Nanobody substitutions against the cyanophage Pam3 baseplate plug gp18

The target is the cyanophage baseplate Pam3 plug gp18 domain-containing protein from Dibbivirus.

Target sequence: MIFFELEPGLTDQTIHETLDGVPVTLRFIWNERFQYWTMSIYDRQQAPIIVGIKLVRDYKLIGRYNLSELAGDFVFYRVSGGSEEATADSLGNDFELVYLSKEEADVI

Starting nanobody, numbered sequentially along the chain: QVQLQESGGGLVQPGGSLRLSCAASGSTFIIVLEGWYRQPPGKQREWVATINHRGKLTYADSVKGRFAISRDNAKNTVYLQMNDLKPEDTAVYYCNAEQLLSSSWGQGTQVTVSS

Predicted structure:
């Protein structure tokens, strides 16, 4: 599994990762109007794999889409403090994202 | 699901100290957050302290500077060192562990601070 190192305080940030040997770009954007985070996934050529996934905590985020590019899944979860929901400042601080291989996602 | 067992509760005088232990066992998928909650008599359960898988420690304001959370990964045990105990710290203390999609709780250990 892969724990992402996101920088707290950025409302728009992009990281480059290799997930199960698949190079991807992940972009995280805070929706100020509706008060939630979104994630978009792009391939090596920067073509969209999937755009605008809401980061709902304690939930498998992409499995239902059956993406041919990625067999694993993501979970967004609280990692410190007692707050119920993420804010613009808490991504990479009190709330984190993990990527699970298919095998790991199937056992949770 | 992880199984949790608290120990170390008891009766202590104001100003005294106790150390609570929470041992984790069973088939263990990674534990990403561990912590302590307490339920005072006649009140709702309240958060006390957490330690995450990166080692970050967080405390409720009411216990900062008096309580210290720690973890021994070799023993799969989380500790709560409670110093300078006050009557308002009297509660059942619960251990909690989060494993991404699931939450596990111990059965609780009583802490009583009384002269």
């Amino acid at each position: 599994m892969i724990f992402f190192e996101l920088e707290p305080g950025l409302t728009d940030q992009t990281i480059h990762e290799t997930l199960d040997g698949v190079p991807v770009t992940l972009r995280f954007i805070w929706n100020e109007r509706f008060q939630y985070w979104t994630m978009s996934i792009y391939d090596r050529q920067q073509a969209p794999i999937i755009v605008g996934i809401k980061l709902v905590r304690d939930y498998k985020l992409i499995g239902r889409y059956n993406l041919s590019e990625l067999a694993g899944d993501f979970v967004f979860y609280r990692v410190s403090g007692g707050s119920e929901e993420a804010t613009a400042d808490s991504l990479g601080n009190d709330f984190e994202l993990v990527y699970l291989s298919k095998e790991e996602a199937d056992v949770i | 699901q992880v199984q949790l067992q608290e120990s170390g509760g008891g009766l202590v005088q104001p100003g005294g100290s106790l150390r609570l232990s929470c041992a984790a066992s069973g088939s263990t998928f990674i534990i990403v957050l561990e912590g302590w909650y307490r339920q005072p008599p006649g009140k709702q359960r309240e958060w006390v302290a957490t330690i995450n898988h990166r080692g970050k420690l967080t405390y409720a304001d009411s216990v900062k500077g008096r309580f210290a959370i720690s973890r021994d990964n070799a023993k799969n045990t989380v500790y709560l060192q409670m110093n300078d105990l006050k009557p308002e710290d009297t509660a059942v203390y619960y251990c909690n562990a989060e494993q991404l999609l699931s939450s596990s709780w111990g059965q609780g250990t009583q802490v009583t601070v009384s002269s």

All structures and binding effects described here are computed rather than measured.

Mutant 1. L101M replaces a CDR3 leucine that rests against target Asp58, Tyr59, Lys60, Val75 and Ile108. The mutant ranks level with the starting design, which remains the running best. Methionine keeps these partners except Tyr59, suggesting that another flexible, nonpolar side chain can do much the same job.

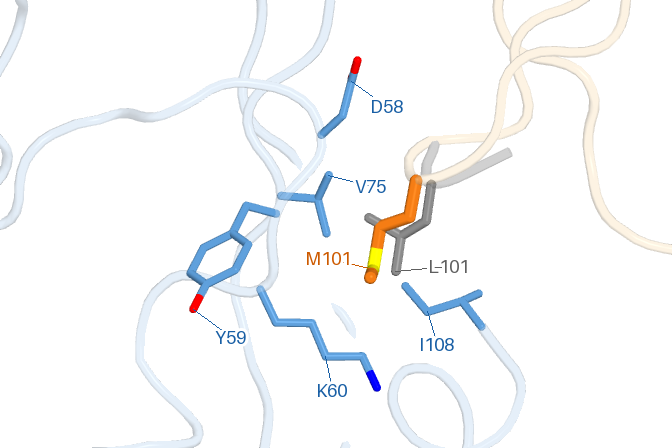
L101M beside target Asp58, Tyr59, Lys60, Val75 and Ile108, with the old side chain gray, the new one orange and target residues blue. Each close-up shows one of several predicted models, with close polar atoms joined by dashes; the text follows the consensus of the predictions, so the two can differ.

Mutant 2. L101Y puts a tyrosine in place of the same leucine, between the target's Asp58–Lys60 loop, Val75 and Ile108. It underperforms in silico and is dropped. Tyrosine reaches only Asp58 and Ile108, so the rigid ring probably fits poorly. Binder Glu98 also comes near target Asp58, an unfavorable pairing of negative charges.

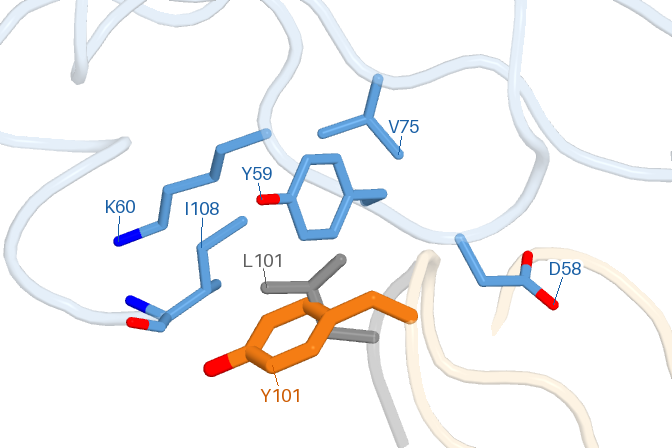
L101Y with target Asp58, Tyr59, Lys60, Val75 and Ile108.

Mutant 3. K56S shortens a CDR2 lysine that touches target Ser80 and hydrogen-bonds to target Asn93. Predicted binding is essentially unchanged, and the starting design stays. Serine makes no lasting contact with the target, which suggests that the lysine's interactions are dispensable.

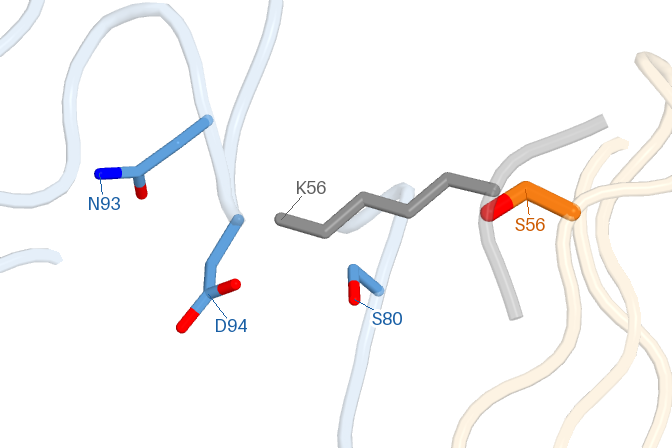
K56S near target Ser80, Asn93 and Asp94.

Mutant 4. L100F changes the CDR3 leucine that lies on target Val75, Tyr77, Val98 and Leu100. The substitution is predicted to improve binding, and the mutant becomes the running best. Phenylalanine leaves target Leu100 but adds Met1, Phe3 and Ile108, while binder Ile30 lets go of Met1 and Phe3. The broad ring likely covers this hydrophobic patch more fully, bridging the target's strands and its N-terminus.

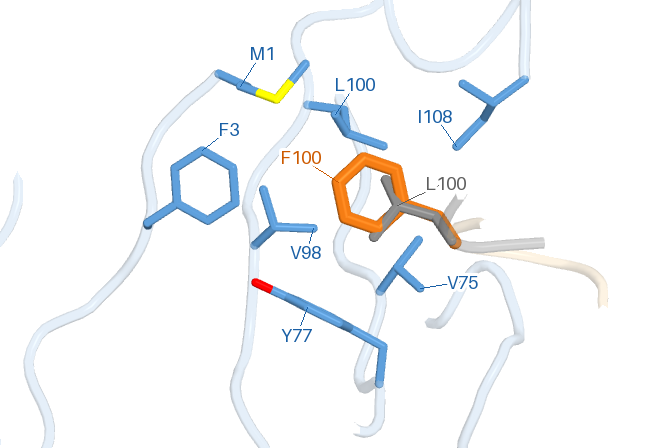
L100F among target Met1, Phe3, Val75, Tyr77, Val98, Leu100 and Ile108.

Mutant 5. F29L alters a CDR1 phenylalanine that, in the running best, contacts target Ile108. The mutant ranks higher, so F29L+L100F is carried forward. Leucine only grazes target Val107 and Ile108, and the contacts do not explain the gain.

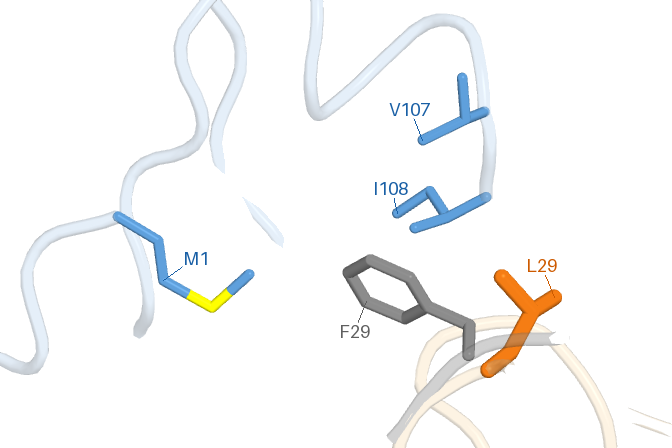
F29L near target Met1, Val107 and Ile108.

Mutant 6. T58V swaps hydroxyl for methyl on a CDR2 threonine that touches target Gly81. The model finds binding about as likely as before, and the substitution is not kept. Valine just brushes target Ser80, while binder Thr50 picks up Gly81, perhaps making up for the lost contact.

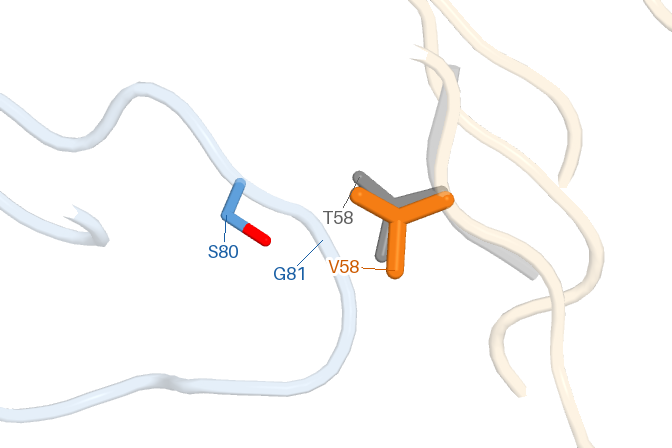
T58V beside target Ser80 and Gly81.

Mutant 7. F100G removes the CDR3 ring that spans target Met1, Phe3, Val75, Tyr77, Val98 and Ile108. This is predicted to destabilize the complex, and Phe100 stays. Glycine offers only a backbone hydrogen bond to target Tyr77. Binder Val32 now reaches target Phe3, but that apparently cannot replace the ring's nonpolar burial.

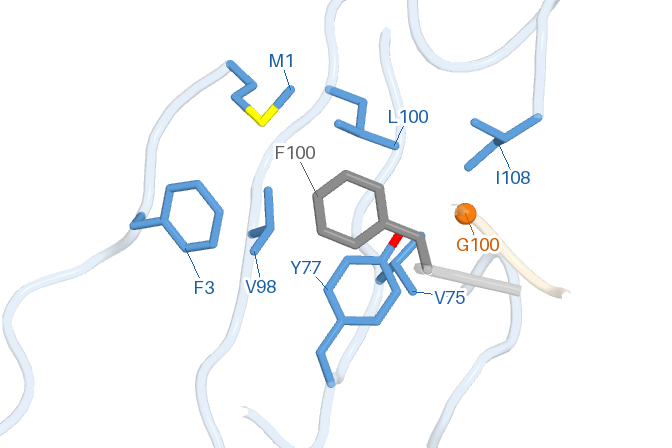
F100G with target Met1, Phe3, Val75, Tyr77, Val98 and Ile108.

Mutant 8. F100I sets isoleucine on the same hydrophobic patch, where binder Phe100 extends from target Val75 to Met1 and Phe3. The mutant ranks far lower and is discarded. Isoleucine holds Val75, Tyr77, Val98 and Ile108 but misses Met1 and Phe3, and binder Leu33 and Thr50 lose contacts along the target's Arg78–Gly81 stretch. Shorter reach alone cannot explain a larger penalty than glycine's, so branching next to the backbone may also matter.

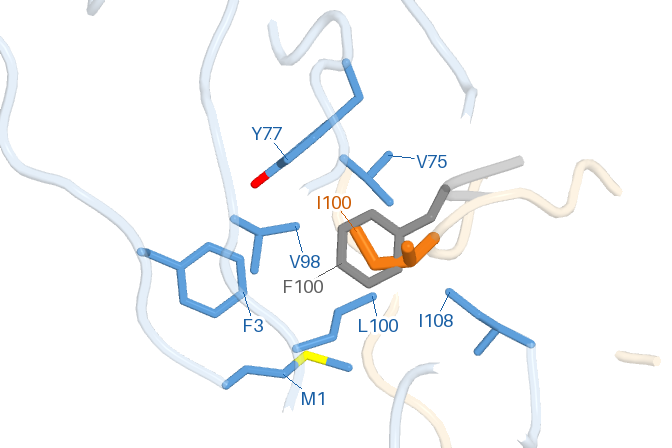
F100I with target Met1, Phe3, Val75, Tyr77, Val98 and Ile108.

Mutant 9. K56G strips the side chain from the CDR2 lysine, which by now touches only target Ser80. The mutant strongly outperforms the running best in silico, and F29L+K56G+L100F takes over. Glycine has no persistent target contact, but binder Leu29 settles against target Ile108, binder Thr50 against Gly81, and binder His53 hydrogen-bonds to Tyr77. Since serine was neutral here, albeit in the starting design, the gain may come from glycine's backbone freedom letting CDR2 seat better.

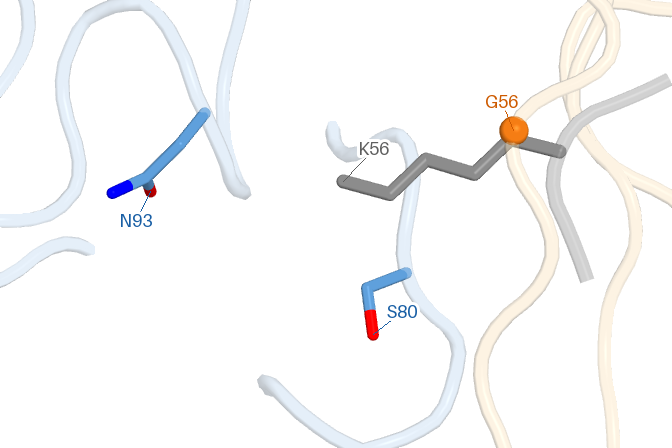
K56G near target Ser80 and Asn93.

Mutant 10. F100W enlarges the CDR3 ring lying on target Met1, Phe3, Val75, Tyr77, Val98 and Ile108. By the model, the mutant is much less likely to bind, and it is set aside. Tryptophan retains all those partners and adds target Leu100, yet binder Leu33, Thr50 and His53 lose their contacts with target Ser80, Gly81 and Phe3, respectively. The larger ring may prop the neighboring loops away from the surface.

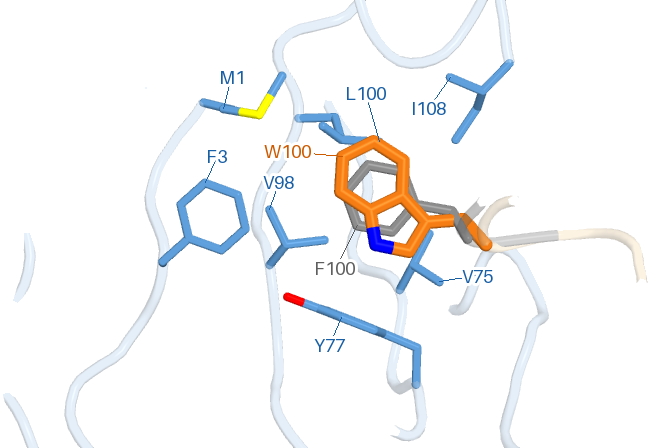
F100W among target Met1, Phe3, Val75, Tyr77, Val98, Leu100 and Ile108.

Mutant 11. F100P exchanges that same phenylalanine, on the patch around target Tyr77, for proline. Predicted binding is severely impaired, leaving the running best as it is. The model cannot place this nanobody reliably, so its contacts are unknown. Proline plausibly both gives up the ring's coverage and restricts the CDR3 backbone.

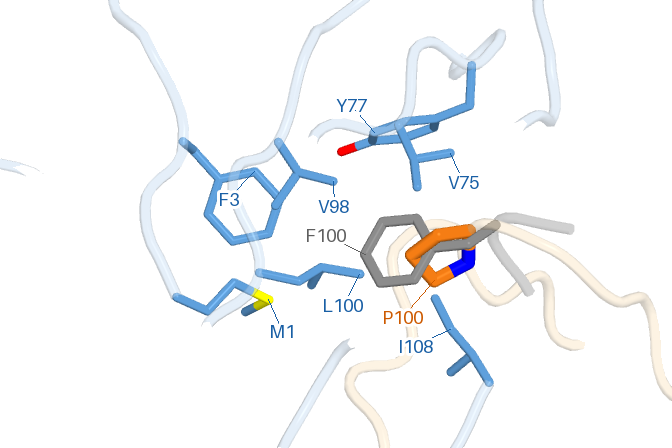
F100P with target Met1, Phe3, Val75, Tyr77, Val98 and Ile108.

Mutant 12. F100I is now made alongside K56G, with binder Phe100 still covering the patch from target Met1 to Ile108. It underperforms by a wide margin in silico and is not adopted. Isoleucine again misses target Met1 and Phe3, and binder Leu29 slips off target Ile108. Similar results in both backgrounds suggest that shape matters here as well as hydrophobicity.

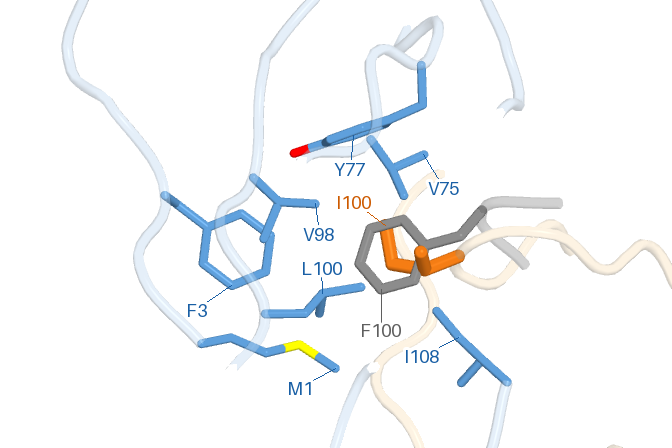
F100I in the Gly56 background, with target Met1, Phe3, Val75, Tyr77, Val98 and Ile108.

Mutant 13. V32F adds bulk to a CDR1 valine that leans on target Tyr77. The complex is predicted to be greatly destabilized, so valine is retained. Phenylalanine still touches only Tyr77, while binder Leu29, Thr50 and His53 come away from target Ile108, Gly81 and Phe3, respectively. There seems to be too little room for a ring.

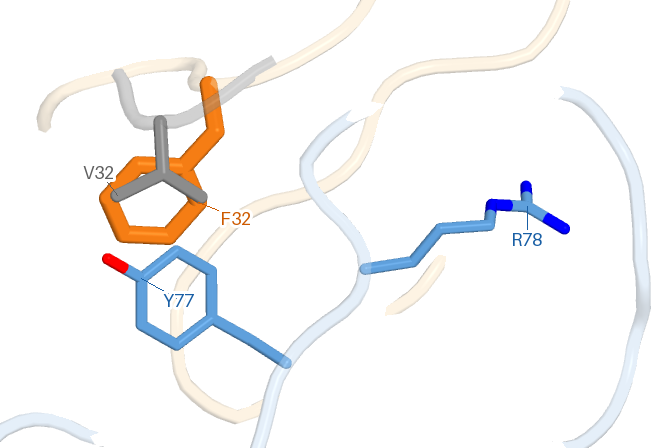
V32F beside target Tyr77 and Arg78.

Mutant 14. L33Y changes the CDR1 leucine that lies along target Arg78, Val79 and Ser80. The mutant ranks well below the running best and is dropped. Tyrosine keeps those contacts and adds a hydrogen bond to Arg78, but binder Asn52 loses its bond to the target Val79 backbone, and binder Leu29 and Thr50 lose contacts too. Accommodating the ring probably costs more than the new bond returns.

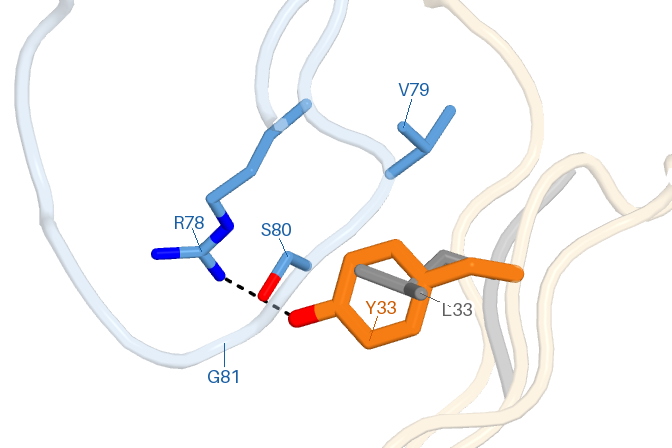
L33Y along target Arg78, Val79, Ser80 and Gly81.

Mutant 15. L101F replaces the CDR3 leucine, which now contacts target Tyr59, Lys60, Val75 and Ile108. The substitution is predicted to impair binding sharply and is not kept. No trustworthy binding arrangement emerges. Together with the tyrosine result, this suggests that the difficulty lies in the ring itself, with or without a hydroxyl.

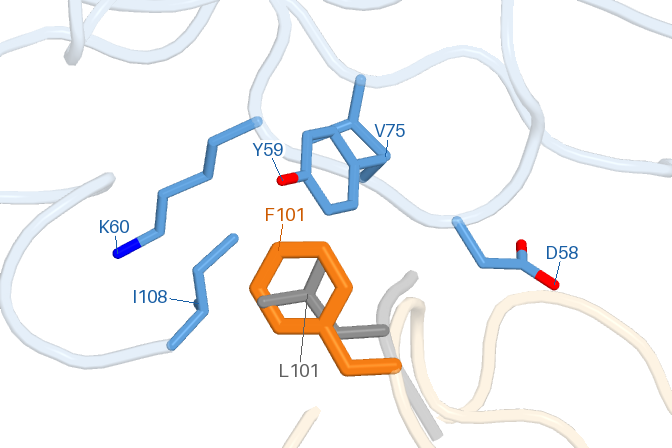
L101F with target Asp58, Tyr59, Lys60, Val75 and Ile108.

Mutant 16. N52Y alters a CDR2 asparagine that touches target Val79 and hydrogen-bonds to its backbone. Binding becomes far less likely by the model, and asparagine stays. Tyrosine touches target Val79 and Ser80 without making that bond, and the nanobody shifts, taking binder Leu33 off target Arg78 and Val79. The compact amide likely helps hold CDR2 in register with this loop.

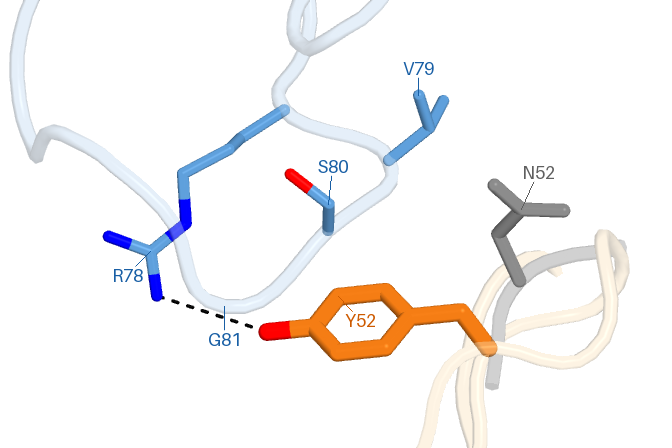
N52Y beside target Arg78, Val79, Ser80 and Gly81.

Mutant 17. T50Q lengthens a CDR2 threonine that sits against target Gly81 and hydrogen-bonds to its backbone. The mutant falls far down the ranking and is discarded. Glutamine preserves the bond but not the close fit. Binder Trp47 also loses target Gly82, and binder Thr58 its hydrogen bond to target Ser80, as though the longer side chain pushes the loop away.

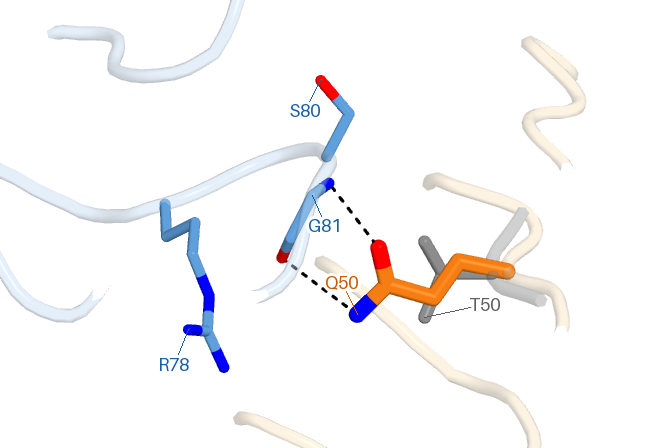
T50Q near target Arg78, Ser80 and Gly81.

Mutant 18. R54H replaces a CDR2 arginine that forms salt bridges with target Glu5 and Glu96. The mutant performs about equally in silico, and the running best is unchanged. Histidine touches and hydrogen-bonds to Glu96, although the salt bridges disappear, as does the bond from binder His53 to target Tyr77. A polar partner for Glu96 may be sufficient without a full positive charge.

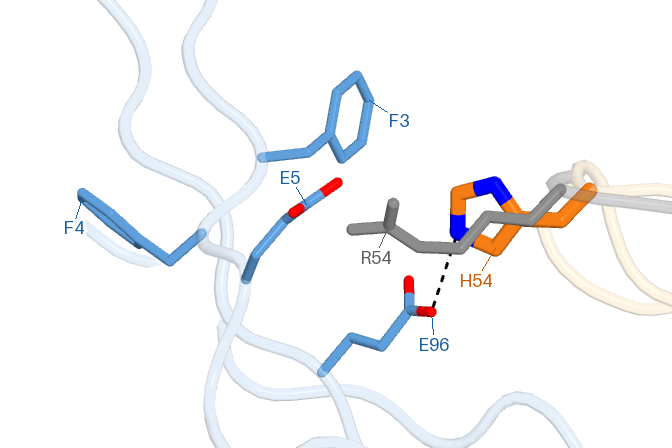
R54H with target Phe3, Phe4, Glu5 and Glu96.

Mutant 19. L101W introduces tryptophan where the CDR3 leucine meets target Tyr59, Lys60, Val75 and Ile108. It is predicted to destabilize the complex substantially, so leucine remains. Tryptophan gains target Asp58 and Leu100 but loses Tyr59, and binder Thr58 no longer hydrogen-bonds to target Ser80. As with the other aromatics here, a rigid, bulky shape is the probable cause.

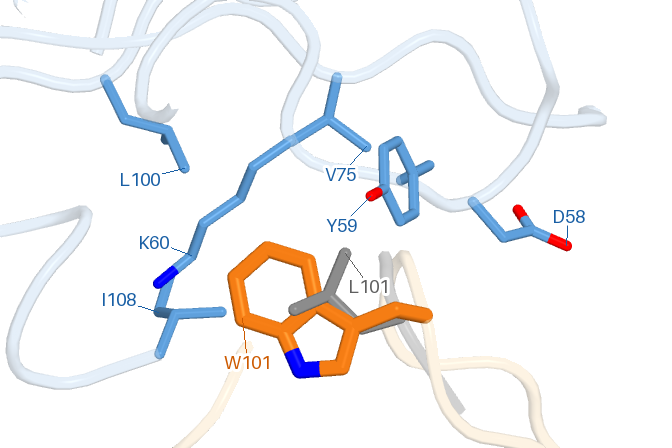
L101W among target Asp58, Tyr59, Lys60, Val75, Leu100 and Ile108.

The best design overall is F29L+K56G+L100F, which ranks far above the starting nanobody and has a confidently predicted interface.

Final sequence: QVQLQESGGGLVQPGGSLRLSCAASGSTLIIVLEGWYRQPPGKQREWVATINHRGGLTYADSVKGRFAISRDNAKNTVYLQMNDLKPEDTAVYYCNAEQFLSSSWGQGTQVTVSS

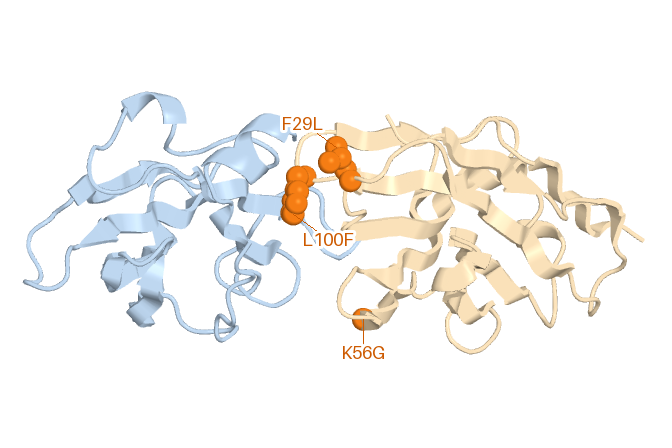
The final complex, with the target pale blue, the binder pale orange and the side chains that differ from the start shown as orange spheres.

The predictions favor a binder that covers the hydrophobic patch formed by target Met1, Phe3, Val75, Tyr77, Val98 and Ile108 with phenylalanine at position 100. Leucine and glycine do less well there, and isoleucine, proline and tryptophan much less well. Next to it, binder position 101 suits leucine, or methionine in the starting design, but none of the aromatics tried. In CDR1, the model prefers Val32 against target Tyr77, Leu33 along target Arg78–Ser80 and Leu29 near target Ile108 to aromatic replacements.

Along the target's Val79–Gly82 loop, the predictions favor short polar side chains that bond to the backbone: binder Asn52 to Val79 and binder Thr50 to Gly81. Nearby, glycine is favored at binder position 56, apparently for its effect on its neighbors, and position 58 tolerated valine when tested. Binder position 54 accepts arginine or histidine facing target Glu96. Binder Tyr37 and Glu98 engage target Arg78, binder Trp47 meets Gly81 and Gly82, and binder His53 reaches Phe3, Tyr77 and Glu96, but these positions are untested. The main thing to avoid is extra bulk beyond Phe100, since even a side chain that gains contacts of its own tends, in the model, to cost contacts elsewhere.